# Nanobody variants against the transcriptional antiterminator Rof

Our target was the transcriptional antiterminator Rof from Campylobacterales: MDKKYTPVPCAFYDEFEVAAVKGQICEIVYLENDVEKIIKSKIINLQTKDKEEFVILENNQKIRLDFIQLFNGESPKNKKYC

The starting nanobody, numbered sequentially along its chain, was: EVQLVESGGGLVQPGGSLTLSCAASGSSISNYFLAWYRQAPGKKRELVAGISPLGSTGYMDSVKGRFTISRDNAKNSVYLQMNSLRAEDTAVYYCTAELFSLRSGDTREYWGQGTLVTVSS

In silico complex, binder last:
């Protein structure tokens, strides 16, 4: 089922950007086909395609930001929108 | 505008090595995410390796440990060192560049025309 992309709060996006720039190893909890998964990785790129936003990880895995449930233990629900 | 030209492809035996080069012109690549993609006949194009502007690298699982991506911003170039080549590595390899994304930034991506790598006895 294709879910329409919902932009994440800009404070949440900024955390991905900071982590990618600093080369930090991040813990990402995300949904894949409605199944919760966890991966630890650096973020090697942030992409925007067709107004959808993604992180690209060290294994070349691509995760759309609105599927991310926790980033380094923090929920997007607690983040400020711009 | 970035123009990308790949070189270094060719015929190589299994277990052999090749170095692919990609020369960029038109603009500096120093702020670009650079990558190598490949596409074998009848297969989907796949991201082989990527390198961020700051040097963080990623690889598809089947090439990790065998392939190394590197960049030389002074020469405006990106490279793919391919070792321990296998028949399944046979493909056209493409160099790509896109800006390391800032939200609402430039989303344009640039592609070379490709260089053929054939791994066969």
């Amino acid at each position: 089922m294709d879910k329409k992309y919902t932009p994440v709060p800009c404070a949440f996006y900024d955390e991905f950007e900071v982590a990618a720039v600093k080369g930090q190893i991040c813990e990402i909890v995300y949904l894949e086909n409605d199944v919760e998964k966890i991966i630890k990785s650096k973020i090697i790129n942030l992409q925007t395609k067709d107004k959808e936003e993604f992180v690209i990880l060290e294994n070349n895995q691509k995760i759309r930001l609105d599927f991310i449930q926790l980033f380094n233990g923090e929920s997007p629900k607690n983040k400020k929108y711009c | 505008e970035v123009q990308l030209v790949e070189s270094g492809g060719g015929l190589v035996q299994p277990g052999g090595s090749l170095t692919l080069s990609c020369a960029a012109s038109g603009s500096s690549i120093s702020n670009y995410f650079l990558a190598w993609y490949r596409q074998a006949p009848g297969k989907k194009r796949e991201l082989v390796a990527g390198i961020s502007p700051l040097g963080s690298t990623g690889y598809m699982d089947s090439v990790k440990g065998r392939f190394t991506i590197s960049r030389d911003n002074a020469k405006n170039s990106v490279y793919l060192q391919m070792n321990s080549l296998r028949a399944e590595d046979t493909a056209v390899y493409y160099c790509t560049a896109e800006l390391f994304s800032l939200r609402s930034g430039d989303t344009r991506e640039y592609w070379g025309q490709g260089t053929l790598v054939t791994v066969s006895s």

Every structure and binding outcome here came from computation, and none was measured.

## F33L

The predicted affinity conferred by F33L trailed that of the starting design, our first reference. In CDR1, Phe33 had rested against target Ile44 and Asn45, and with leucine the nanobody could not be placed reliably. That patch probably needed the broad aromatic ring.

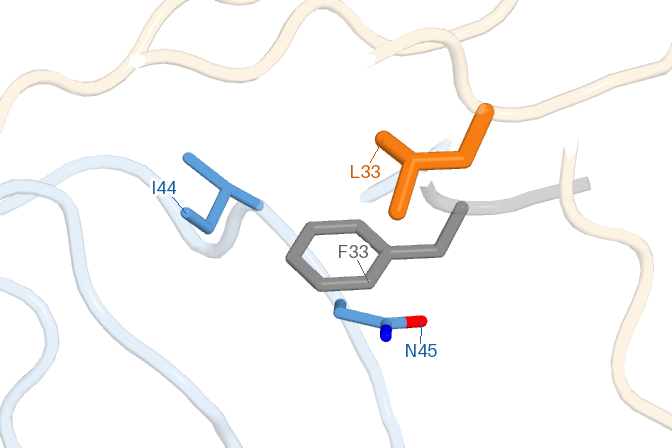
F33L beside target Ile44 and Asn45, with the old side chain gray, the new one orange and target residues blue. Only one of the repeated predictions is pictured each time, with dashes for its possible hydrogen bonds; some don't hold up in repeat predictions, and the text doesn't count them.

## S52R

Introduced into the reference, S52R produced a loss in modelled binding. Ser52 in CDR2 had only grazed target Ile44, and the mutant had no dependable binding arrangement. There may have been too little room for a long, charged side chain.

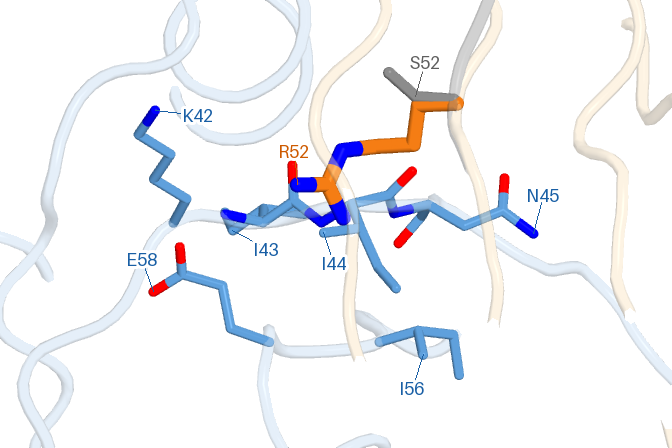
S52R laid onto the earlier design's pose, near target Ile44, Asn45 and Glu58.

## R103F

What R103F did to predicted binding was reduce it. Arg103 in CDR3 had hydrogen-bonded to the backbone of target Val8, leaned against Tyr13 and Glu53, and formed a salt bridge with that glutamate. The mutant's placement was uncertain, but phenylalanine could supply neither the charge nor the hydrogen bond, a likely reason for the loss.

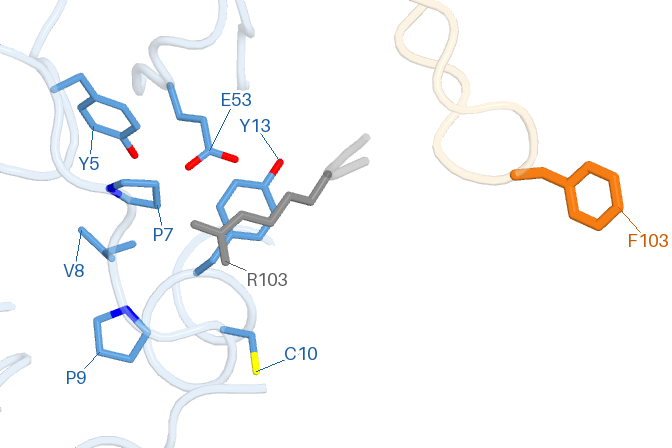
R103F laid onto the earlier design's pose, near target Val8, Tyr13 and Glu53.

## E98D

So here was the deal with E98D: it was predicted to bind worse. Glu98 in CDR3 had hydrogen-bonded to target Asn45 and Gln47, also lying against the latter. Aspartate kept the charge but was one carbon shorter, and no trustworthy complex emerged, suggesting that reach mattered.

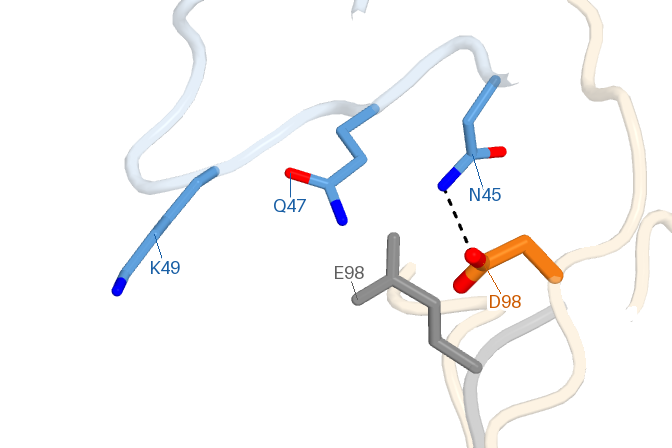
E98D with target Asn45, Gln47 and Lys49.

## S56Y

The computed affinity with S56Y exceeded that of the reference. Ser56 in CDR2 had merely brushed target Gly23, Lys42 and Ile44, whereas tyrosine settled against Lys22 and Gly23. The ring's added surface apparently outweighed the packing that nanobody Ser101 lost with target Leu46 and Gln47. This mutant became the reference.

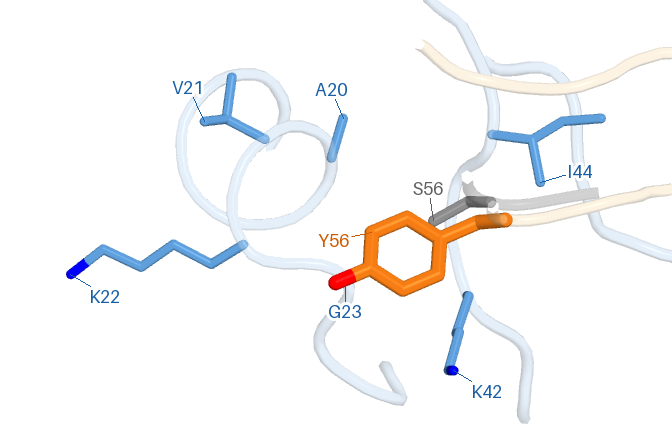
S56Y with target Lys22, Gly23, Lys42 and Ile44.

## L102G

Added to that reference, L102G produced a large gain in predicted binding and was carried forward. Leu102 in CDR3 had made only glancing contact with target Tyr13 and Glu17, as glycine now did with Tyr13 and Thr48. Nanobody Phe100 and Arg103 even lost packing against target Asn45 and Glu53, respectively. The contacts did not explain the gain, though perhaps the loop had accommodated leucine poorly.

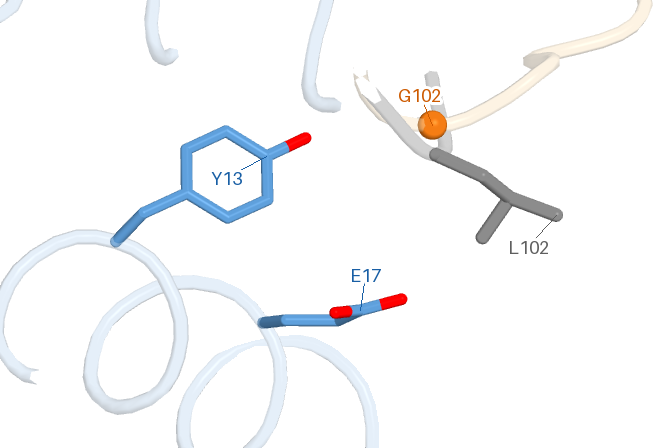
L102G with target Tyr13 and Glu17.

## G58K

What G58K did to modelled binding was cut it sharply. Gly58 in CDR2 had lain just within reach of target Ile44, Glu58 and Asn60, and the mutant found no convincing fit. Lysine's bulk probably cost more than any attraction to the glutamate could repay.

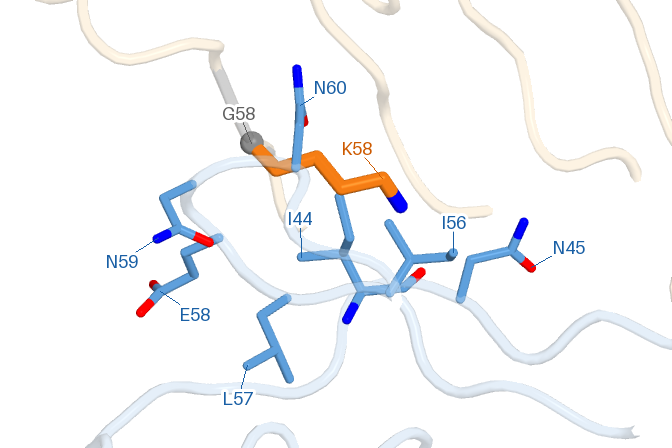
G58K laid onto the earlier design's pose, near target Ile44, Glu58 and Asn60.

## F33I

The story with F33I was that it was predicted to bind far worse. The CDR1 ring that had covered target Ile44 and Asn45 was gone, and the complex was again uncertain. With leucine and isoleucine both falling short, hydrophobicity alone seemed insufficient here.

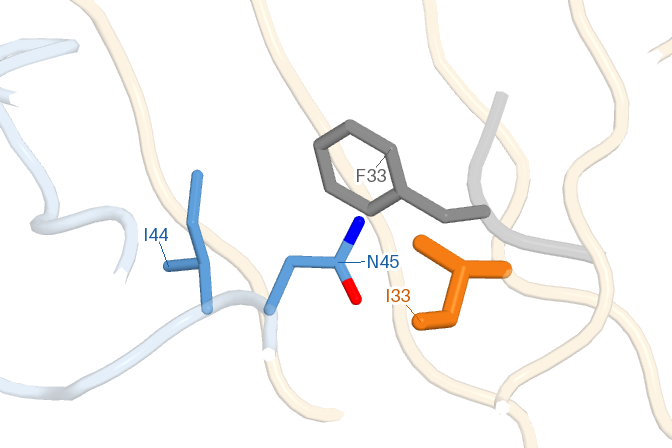
F33I with target Ile44 and Asn45.

## G58S

The expected affinity with G58S fell far below that of the reference. Yet where glycine had hardly touched the target, serine pressed against its Ile44 and Glu58 and hydrogen-bonded to Asn60. So added contacts did not account for the outcome. Taken with the lysine result, this suggested that CDR2 needed glycine's small size or backbone freedom here.

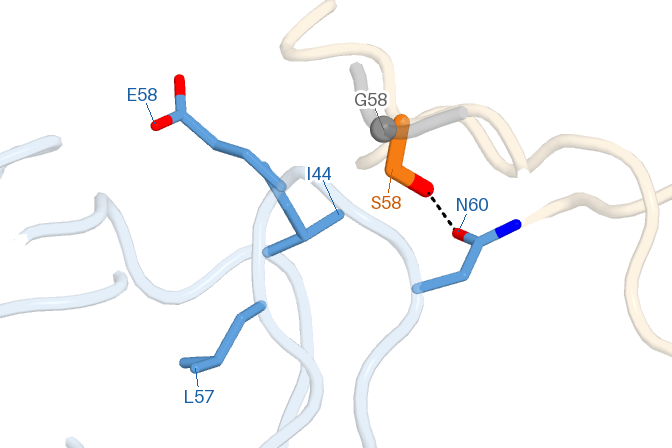
G58S with target Ile44, Glu58 and Asn60.

## L54Q

Placed in the reference, L54Q produced a gain in computed binding. Leu54 in CDR2 had sat against target Val21, while glutamine only skimmed Ala20 and Val21. Elsewhere, nanobody Phe100 gained packing against target Tyr13. A neutral, polar side chain may have let the neighbouring loops settle better. This mutant became the reference.

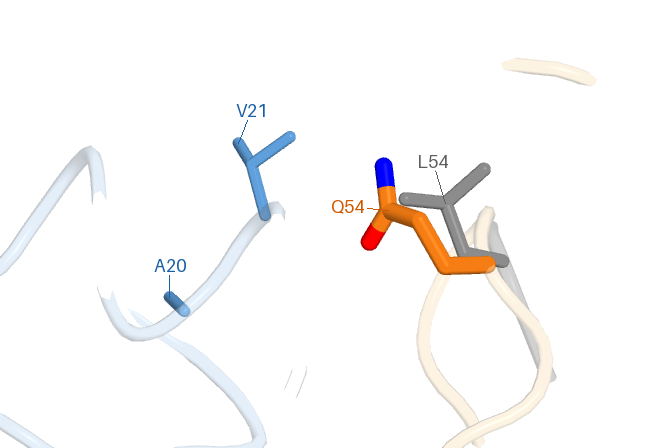
L54Q with target Ala20 and Val21.

## T57I

What T57I did to predicted binding was essentially nothing. At this CDR2 position, both threonine and isoleucine made only faint contact with target Ile44 and Glu58, so the side chain probably contributed little. Thr57 stayed.

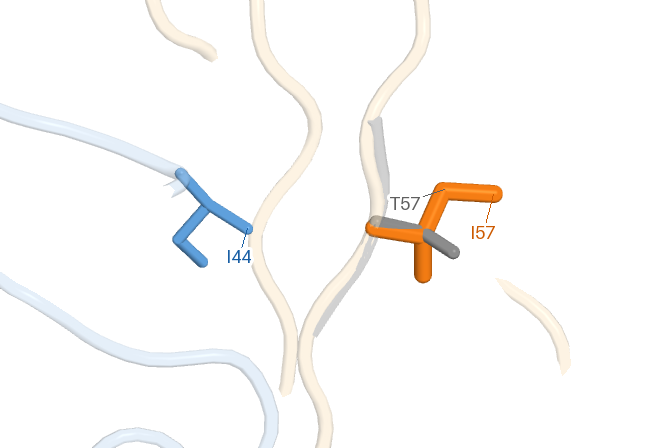
T57I with target Ile44.

## Q54K

As for Q54K, it bound far worse in the predictions. Glutamine had touched target Ala20 and Val21 lightly, and lysine kept only the slight Val21 contact. Further along CDR2, the backbone of Tyr59 lost a hydrogen bond to target Asn60. A charge beside this nonpolar patch may have unsettled the loop.

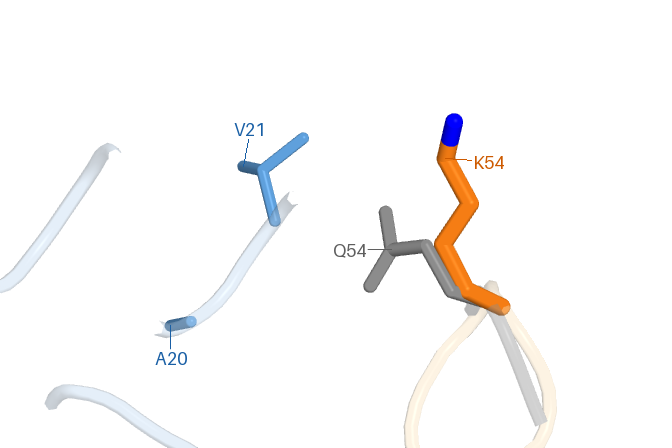
Q54K with target Ala20 and Val21.

## Q54D

The modelled affinity conferred by Q54D trailed that of the reference by a wide margin. Aspartate made fuller contact with target Val21 than glutamine had, but pressing a carboxylate against a hydrophobic residue likely meant shedding water without compensation. Neither charge appeared to suit position 54.

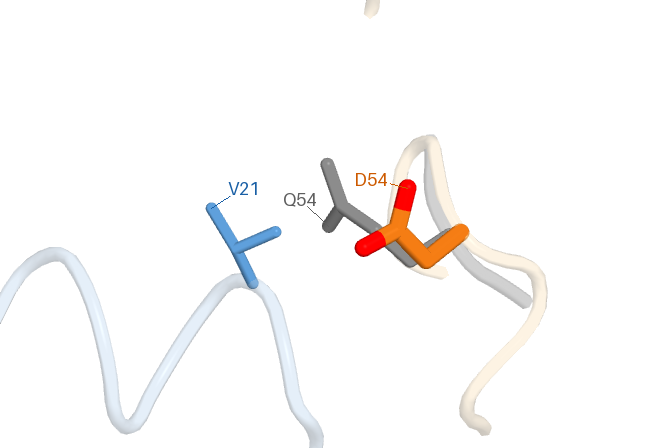
Q54D beside target Val21, with the old binder laid onto the new pose.

## D106R

Introduced into the reference, D106R produced a large loss in predicted binding. Asp106 in CDR3 had nestled against target Thr48 and Lys49 and hydrogen-bonded to the backbones of Asp50 and Lys51, despite the like charge on Asp50. Arginine held no stable contact with the target. Nanobody Arg103 regained packing against target Glu53, but nanobody Tyr59 lost its bond to target Asn60. Accepting hydrogen bonds from that target loop apparently mattered more than relieving the repulsion.

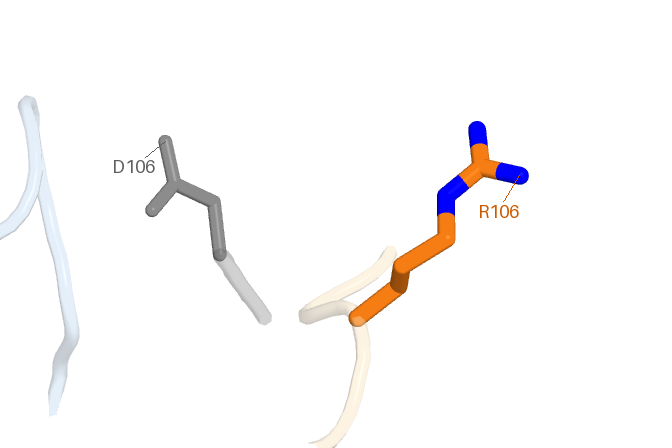
D106R, with the old binder laid onto the new pose and no target residue close enough to draw.

## G102V

What G102V did to computed binding was leave it about the same. Glycine had scarcely met target Tyr13 and Thr48, while valine's backbone hydrogen-bonded to Thr48. Elsewhere in CDR3, Ser101 gained hydrogen bonds to target Tyr13 and Glu17, Phe100 traded target Tyr13 and Leu46 for Asn45, and Asp106 lost packing against target Thr48. These shifts plausibly cancelled out. Gly102 stayed, although glycine was evidently not essential.

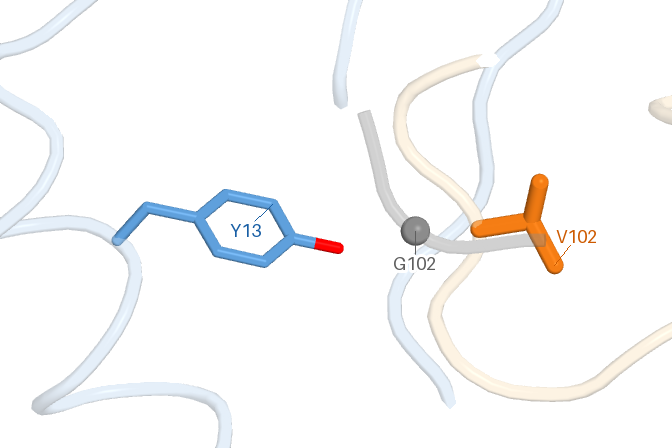
G102V with target Tyr13.

## Y59M

Here was the deal with Y59M: it was predicted to bind about the same. Both residues hydrogen-bonded to the backbone of target Glu58 and to Asn60 through their own main chain, presumably why this CDR2 side chain could be exchanged. The reference kept Tyr59.

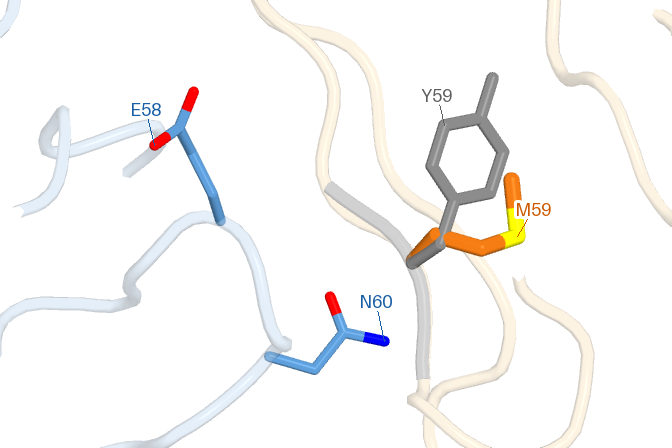
Y59M with target Glu58 and Asn60.

## L54Q, S56Y and L102G together

The best design carried these three replacements and, in a confidently modelled complex, was predicted to bind far better than the start: EVQLVESGGGLVQPGGSLTLSCAASGSSISNYFLAWYRQAPGKKRELVAGISPQGYTGYMDSVKGRFTISRDNAKNSVYLQMNSLRAEDTAVYYCTAELFSGRSGDTREYWGQGTLVTVSS

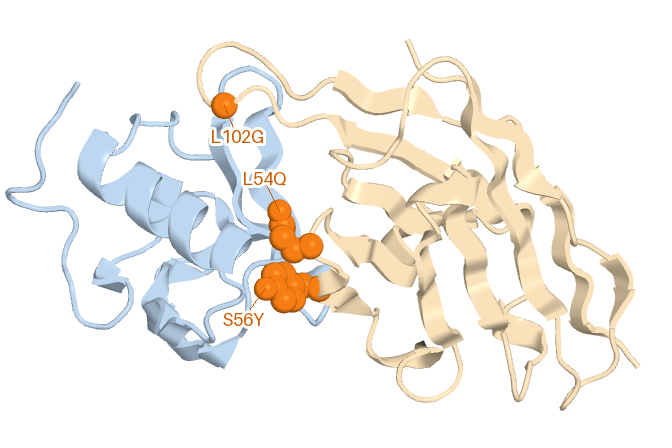
The whole final complex, with the target pale blue, the binder pale orange and side chains that differ from the start as orange spheres.

So what did Rof want from a binder? The predictions favored aromatic rings at nanobody positions 33 and 56, with Phe33 on target Ile44 and Asn45, and Tyr56 on target Lys22 and Gly23. In CDR3, they favored Glu98 reaching target Asn45 and Gln47, Arg103 pairing with target Glu53, and Asp106 bonding to the target backbone at Asp50 and Lys51. Nanobody Phe100, never replaced, lay against target Tyr13 and Leu46, while the nanobody's Leu47, Val48, Tyr59 and Thr107 supplied backbone hydrogen bonds.

Lightly touching nanobody positions mattered too. The predictions preferred glycine at 58, neutral glutamine at 54, and glycine or valine over leucine at 102, while 57 and 59 tolerated the replacements tried. What they argued against was an aliphatic residue at 33, arginine at 52, either charge at 54, even a small side chain at 58, a shorter acid at 98, phenylalanine at 103 and a reversed charge at 106.